Engineer: The target is a DUF488 domain-containing protein from Chloroflexota: MALDRKRRRIVTRPAEEIDFYTVGYQGRDIVSFVASLTQARVETLLDIRFTPVSMYKPAFSRKNLETALSAAGIDYLHMPDLGVPSEVRKQAAQSGRRSDIWAWYDEYVVSRFAEGNLDWFFNSANHPIAMMCVERDPRDCHRHLLADALSRHGLISRDI

The starting minibinder has 86 residues: QHLSMADLEGLSAEKLRRVVEVFDRYLGPSIPLVQEVARRALKALDAGDEEAANKIAWLQLMAAEQAPEPLREEIRREIFEIIESQ

This is the structural model for those sequences.
Amino acid sequence: MALDRKRRRIVTRPAEEIDFYTVGYQGRDIVSFVASLTQARVETLLDIRFTPVSMYKPAFSRKNLETALSAAGIDYLHMPDLGVPSEVRKQAAQSGRRSDIWAWYDEYVVSRFAEGNLDWFFNSANHPIAMMCVERDPRDCHRHLLADALSRHGLISRDI
Amino acid sequence: QHLSMADLEGLSAEKLRRVVEVFDRYLGPSIPLVQEVARRALKALDAGDEEAANKIAWLQLMAAEQAPEPLREEIRREIFEIIESQ
């Protein structure tokens, strides 16, 4: 790629400038969750759960979550292809090894970004985005692997 | 005695405006999100989009139901008075 100053400037922005966020809803109610997104000036929540349903927190199931976000002027996009299929989670639970989820995610999801095509990221949504899954700690959820993959392209993130 | 979305559905634009303003008055000073949501809901009502305003007010309702007592009951009382008004 010829050096594109605009794209290079985006990639080489000051370290304190955030290109995207990650977020988990565990331990949060819907009001505090949406408030954290508005405080961070998030324009789009990117739901990377394979199945966007929460039995214990119905406000975080897709339809209710989208309604709450829309109330605050935040767009919602569901990208199940960035999630972990339930069969993979079941197999890891049976083996007792969470690392099996991470290995699967690296092989079948993160690998797509090794070729340098980020059009889905740059063109799919109003920025900045927040990539959401369940767990409060990003290290307990596949979002940390996706964030790491994007960081290798020079994008700076923060978990909120 | 919980407020629910069903309690807000079907309200006239005038009643819904009053409901949004009550939530904002009680909660907006301490919860900036409630204040912003109120602004968006009132804008939707000014544009005649009552369905959008109803969806927006849902987030205020959730905030009101999480408020500590006696604030939660004060809010509920005012909202039900609006709902039941002539």
């Amino acid at each position: 790629m010829a050096l594109d100053r605009k794209r290079r400037r985006i990639v080489t922005r000051p370290a304190e400038e955030i290109d995207f966020y990650t977020v988990g809803y565990q331990g949060r109610d819907i009001v505090s969750f949406v408030a954290s997104l508005t405080q961070a000036r998030v324009e789009t929540l990117l739901d990377i759960r394979f199945t966007p349903v929460s039995m214990y927190k119905p406000a975080f199931s897709r339809k209710n979550l989208e309604t709450a976000l829309s109330a605050a002027g935040i767009d919602y996009l569901h990208m199940p292809d960035l999630g972990v299929p339930s069969e993979v989670r079941k197999q890891a639970a049976q083996s007792g090894r969470r690392s099996d989820i991470w290995a699967w995610y690296d092989e079948y999801v993160v690998s797509r970004f090794a070729e340098g095509n980020l059009d889905w990221f740059f063109n799919s949504a109003n920025h900045p985005i927040a990539m959401m899954c369940v767990e409060r700690d990003p290290r307990d959820c596949h979002r940390h692997l996706l964030a790491d993959a994007l960081s290798r392209h020079g994008l700076i993130s923060r978990d909120i | 005695q919980h407020l629910s979305m069903a309690d807000l559905e079907g309200l006239s634009a005038e009643k819904l405006r009053r409901v949004v303003e009550v939530f904002d008055r009680y909660l907006g000073p301490s919860i900036p999100l409630v204040q912003e949501v109120a602004r968006r809901a009132l804008k939707a009502l000014d544009a005649g989009d009552e369905e959008a305003a109803n969806k927006i007010a849902w987030l205020q309702l959730m905030a009101a139901e999480q408020a500590p007592e006696p604030l939660r009951e004060e809010i509920r009382r005012e909202i039900f008075e609006i709902i039941e008004s002539q």

Where do they meet?

Analyst: On a mostly helical target patch: I30, V31, V34, A35, T38, A59, N64, T67, A68, S70, A71 and A72, plus loop residues D29 and G73. The binder covers this largely nonpolar surface with helices 2 and 3. Every structure and change in binding here is a prediction, not a measurement.

Engineer: Take R40→Y with M62→N. Binder R40, in helix 2, touches target A72, and M62, in helix 3, touches target I30.

Analyst: The mutant ranks far worse than the start, our incumbent, and cannot be placed reliably. Both mutations remove long, flexible side chains, and either could be responsible.

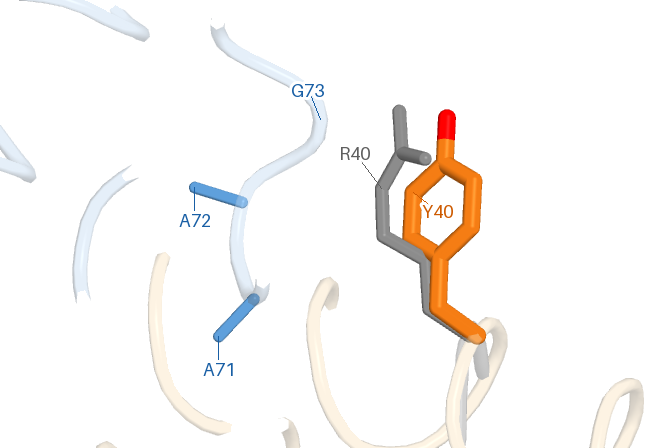
Binder R40→Y overlaid on the incumbent's pose near target A71, A72 and G73, with the old side chain gray, the new one orange and target residues blue. In every panel, a dashed line is a polar contact in that particular model; the text counts only contacts that most of the models share.

Engineer: What about I56→L and Q66→K? In helix 3, I56 meets target A71 and Q66 meets target D29.

Analyst: Predicted affinity is lower. Lysine could in principle pair with aspartate, but no dependable pose emerges to show that.

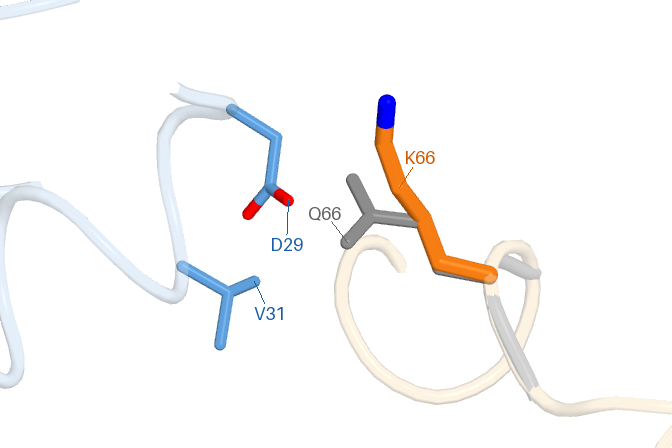
Binder Q66→K overlaid near target D29 and V31.

Engineer: And M62→E with A63→S? The old residues rest against target I30 and V31, respectively.

Analyst: That is a far poorer predicted binder, with uncertain placement. A charge and a hydroxyl may be costly to bury against those hydrocarbon side chains.

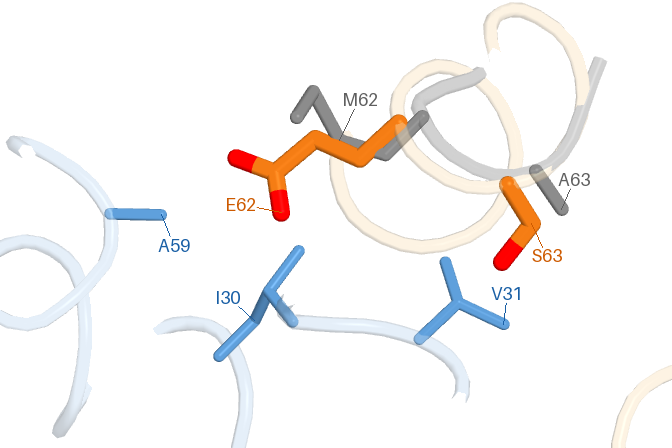
Binder M62→E and A63→S overlaid near target I30, V31 and A59.

Engineer: Consider W58→F and A63→I. W58, in helix 3, spans target N64, T67 and A68, while A63 touches target V31.

Analyst: Together they are predicted to weaken binding, and the pose is unclear. Isoleucine might crowd target V31, but its effect cannot be separated from the smaller ring's.

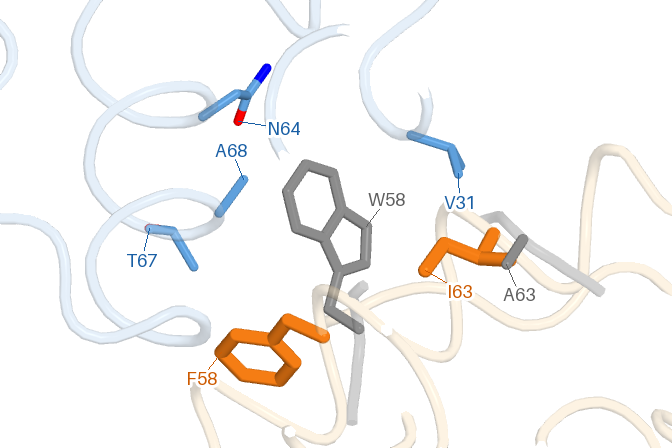
Binder W58→F and A63→I with target V31, N64, T67 and A68.

Engineer: How about K55→P alone? K55 lies against target T67.

Analyst: It is predicted to be deleterious, with no trustworthy pose. Proline lacks lysine's reach and a backbone NH, so it may both lose the contact and distort helix 3.

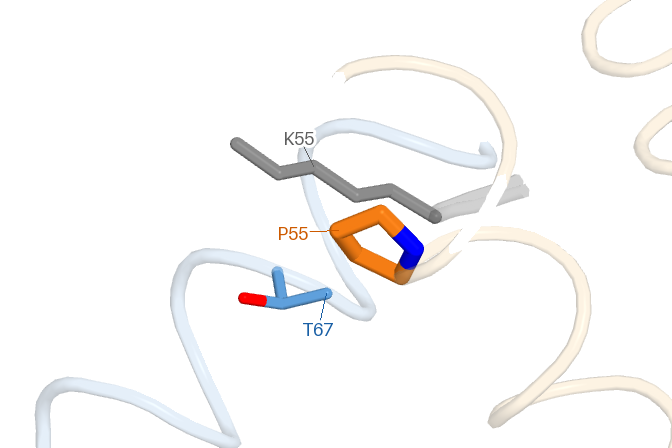
Binder K55→P with target T67.

Engineer: Next, R40→I and L59→H. R40 touches target A72, and L59, in helix 3, sits between target V31 and A71.

Analyst: Predicted affinity is much lower, and the placement is unresolved. Polar histidine may suit that greasy spot badly, though losing arginine could also matter.

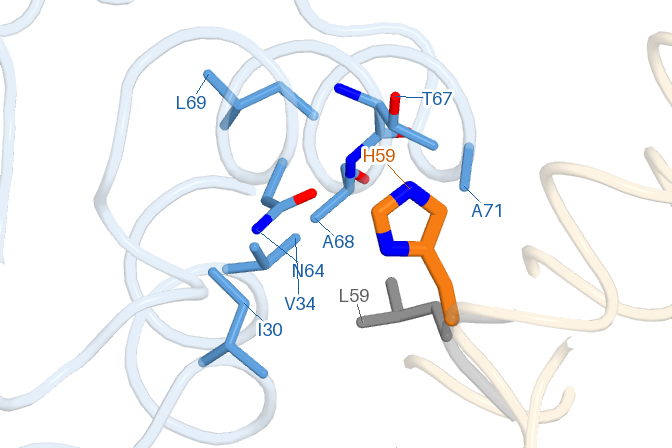
Binder L59→H overlaid near target I30, V34, A68 and A71.

Engineer: Suppose L59→F, by itself, replaces that leucine between target V31 and A71.

Analyst: This ranks better and becomes the incumbent. F59 keeps both contacts and adds target V34 and A68, so the ring probably covers more nonpolar surface. Binder R40 and A63, however, lose their contacts with target A72 and V31.

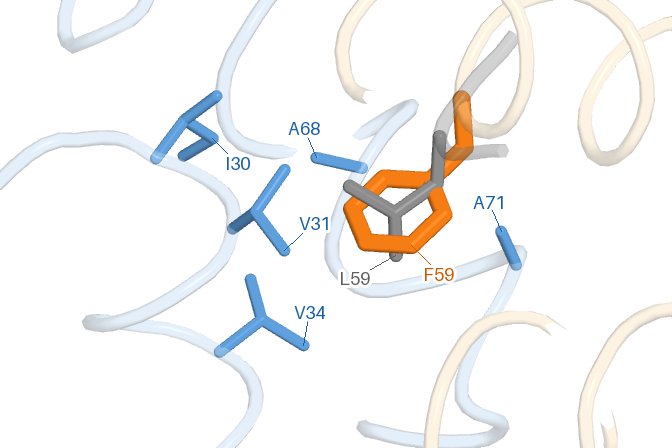
Binder L59→F with target I30, V31, V34, A68 and A71.

Engineer: What does E36→R do? E36, in helix 2, has no lasting target contact.

Analyst: It is predicted to weaken binding greatly, leaving no reliable pose. The contacts don't explain why, though reversing a charge could disturb the binder's own electrostatics.

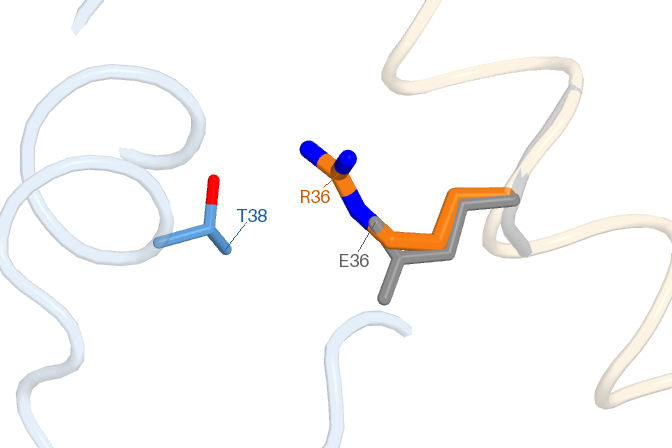
Binder E36→R overlaid near target T38.

Engineer: Now I56→A with F59→L. I56 touches target A71, and F59 touches target V31, V34, A68 and A71.

Analyst: This is a far better predicted binder, and the new incumbent. A56 only grazes target A71, while L59 meets target I30, A68 and A71. Binder L33 gains target V31, and R40 regains target A72 and hydrogen-bonds to its backbone, though Q66 loses its packing against target D29.

Engineer: Can either mutation take credit?

Analyst: With leucine restored, only I56→A differs from the start, so it accounts for the gain over that design. A smaller side chain may let the helices settle better.

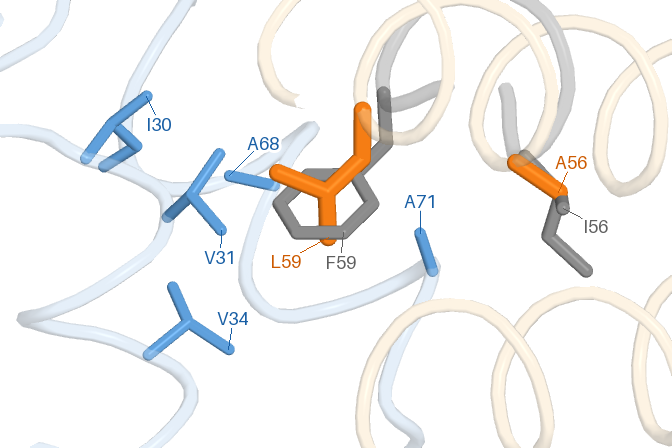
Binder F59→L and I56→A with target I30, V31, V34, A68 and A71.

Engineer: Take L33→F and Q66→N. L33, in helix 2, covers target V31, V34 and A35. Q66 hydrogen-bonds to target D29 and touches target V31.

Analyst: The pair ranks far worse and has no convincing placement. The ring may be too bulky, or asparagine too short to reach target D29.

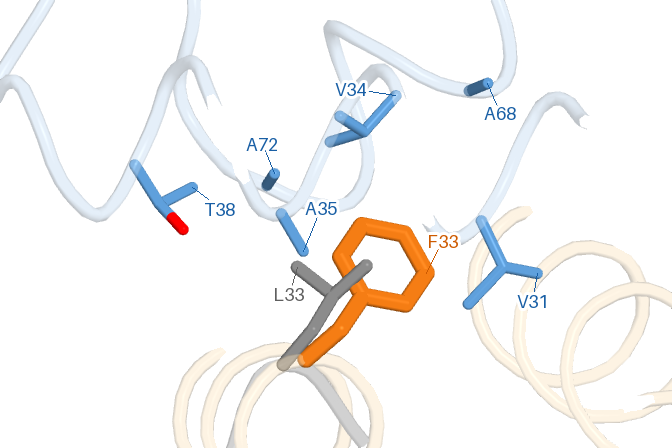
Binder L33→F overlaid near target V31, V34, A35 and T38.

Engineer: What about E51→D and M62→Q? E51, in helix 3, makes no steady target contact, and M62 touches target I30.

Analyst: Predicted affinity is higher, so both are carried forward. D51 stays off the target, and Q62 still meets target I30, plausibly because glutamine is uncharged and about as long as methionine. Binder Q66 trades packing against target V31 for D29, and R40 loses its hydrogen bond to target A72. None of this clearly explains the gain.

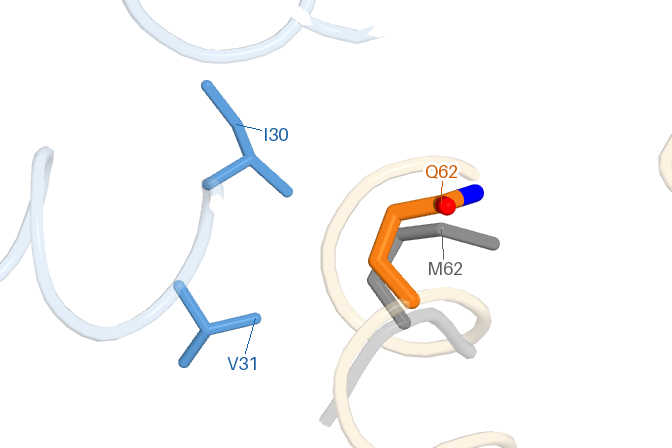
Binder M62→Q with target I30 and V31.

Engineer: Combine E36→R with W58→F. E36 has no steady partner, and W58 lies across target N64, T67 and A68.

Analyst: The combination is predicted to be strongly deleterious, and the binder docks differently. R36 forms a salt bridge with target D19, touches target E17 and hydrogen-bonds to the backbone of target E16. F58 meets target L118 and H153. Given its earlier result alone, E36→R is the likelier culprit.

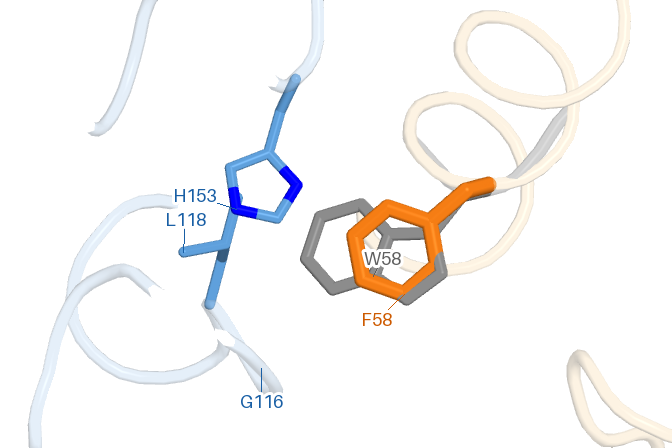
Binder W58→F with target G116, L118 and H153, the old binder laid onto the mutant's pose.

Engineer: And L33→I with W58→L? L33 covers target V31, V34 and A35, and W58 covers target N64, T67 and A68.

Analyst: Predicted affinity is far lower. I33 trades target V31 for T38, L58 holds no steady contact, and binder L59 loses target A68. Leucine probably cannot replace a broad ring at 58, although the shift at 33 may contribute.

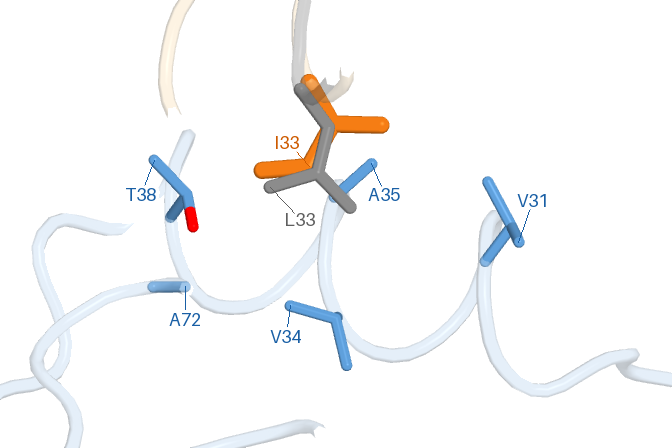
Binder L33→I with target V31, V34, A35, T38 and A72.

Engineer: Consider E50→L in helix 3 and F80→R in helix 4. Neither old residue steadily touches the target.

Analyst: That mutant ranks worse. The new residues don't touch it either, so any effect is presumably indirect, perhaps through the binder's fold.

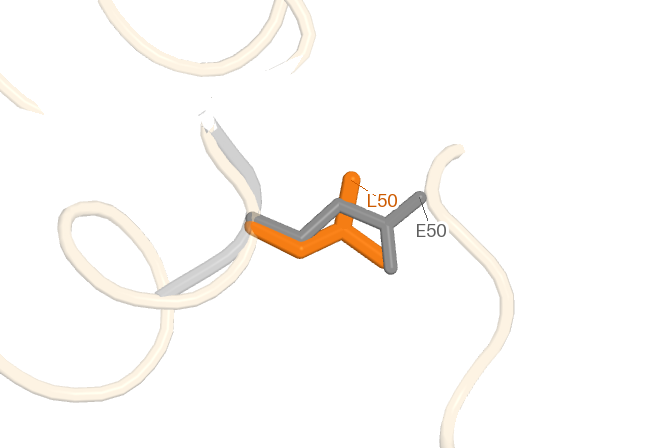
Binder E50→L, with no target residue close enough to draw.

Engineer: How about I31→V and K55→Y? Binder I31, in a loop, just brushes target V31, and K55 leans on target T67.

Analyst: They are predicted to weaken binding sharply, with the pose in doubt. A rigid ring may fit beside target T67 less well than flexible lysine, but the loop mutation cannot be excluded.

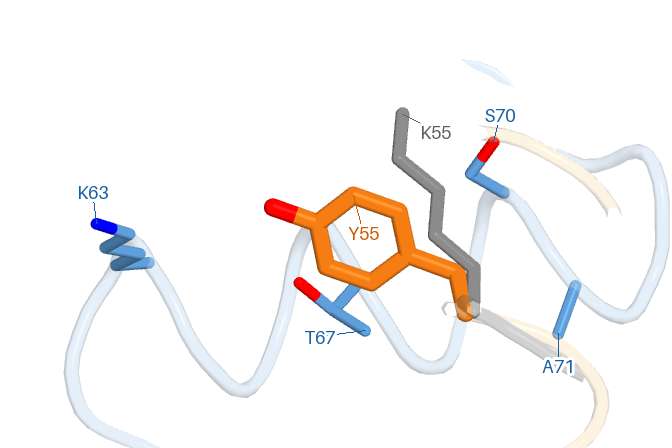
Binder K55→Y overlaid near target K63, T67, S70 and A71.

Engineer: Next, R40→A and L59→I. R40 touches target A72, and L59 touches target I30, A68 and A71.

Analyst: The result is a much poorer predicted binder that cannot be positioned with confidence. Alanine lacks arginine's reach, and isoleucine branches nearer the backbone than leucine, so either could spoil the fit.

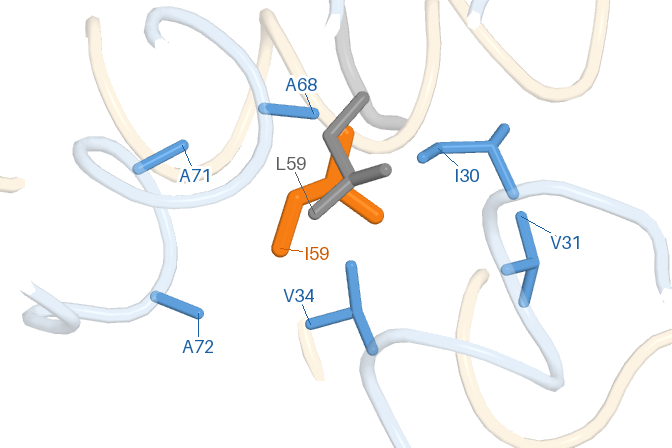
Binder L59→I with target I30, V31, V34, A68, A71 and A72.

Engineer: What about W58→F with Q60→F? W58 spans target N64, T67 and A68, while Q60, also in helix 3, has no regular target contact.

Analyst: The pair is predicted to be beneficial and becomes the incumbent. F58 keeps all three contacts, F60 stays off the target, and binder L59 loses target I30. A smaller ring seems sufficient, so the earlier W58→F losses may reflect its partners. The contacts don't show which mutation brings the gain.

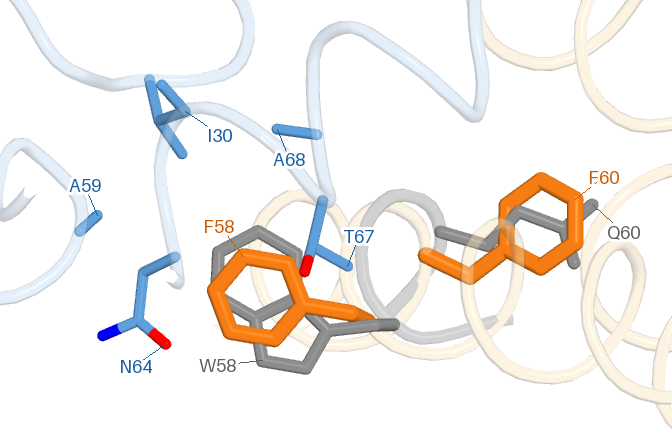
Binder W58→F and Q60→F with target I30, A59, N64, T67 and A68.

Engineer: Take R40→E with L59→F. R40 touches target A72 and hydrogen-bonds to the backbone of target A71. L59 only skims target V31 and A68.

Analyst: It ranks far worse, without a credible pose. Glutamate cannot donate that hydrogen bond. F59 helped earlier, but beside I56, so it may also fit poorly here.

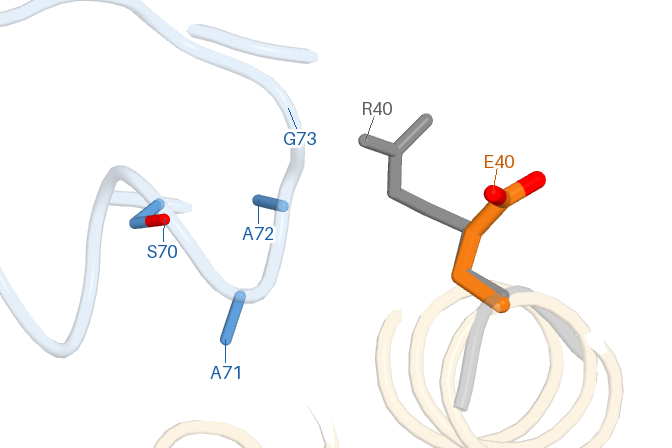
Binder R40→E overlaid near target S70, A71, A72 and G73.

Engineer: Which design is best overall?

Analyst: The incumbent, carrying E51→D, I56→A, W58→F, Q60→F and M62→Q. It ranks far better than the start, and its interface is predicted with confidence: QHLSMADLEGLSAEKLRRVVEVFDRYLGPSIPLVQEVARRALKALDAGDEDAANKAAFLFLQAAEQAPEPLREEIRREIFEIIESQ

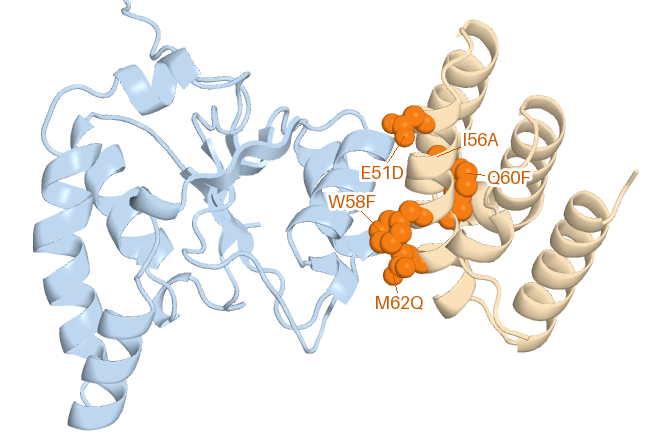
The final complex, target pale blue and binder pale orange, with side chains that differ from the start as orange spheres.

Engineer: So what does this target want from a binder?

Analyst: The predictions favor a nonpolar center with long polar side chains around it. In helix 2, binder L33 covers target V31, V34 and A35, V37 meets target A71 and A72, and R40 bonds to the backbone of target A71. In helix 3, they favor an aromatic ring at 58 over target N64, T67 and A68, small alanines at 56 and 63, and leucine at 59 alongside A56. Binder K55 reaches target T67 and S70, Q62 lies against target I30, and Q66 hydrogen-bonds to target D29.

They disfavor proline at 55 and arginine at 36. Replacing L33, R40, A63 or Q66, putting leucine at 58, or using asparagine or glutamate at 62 also looks unfavorable, though that evidence comes only from paired mutations.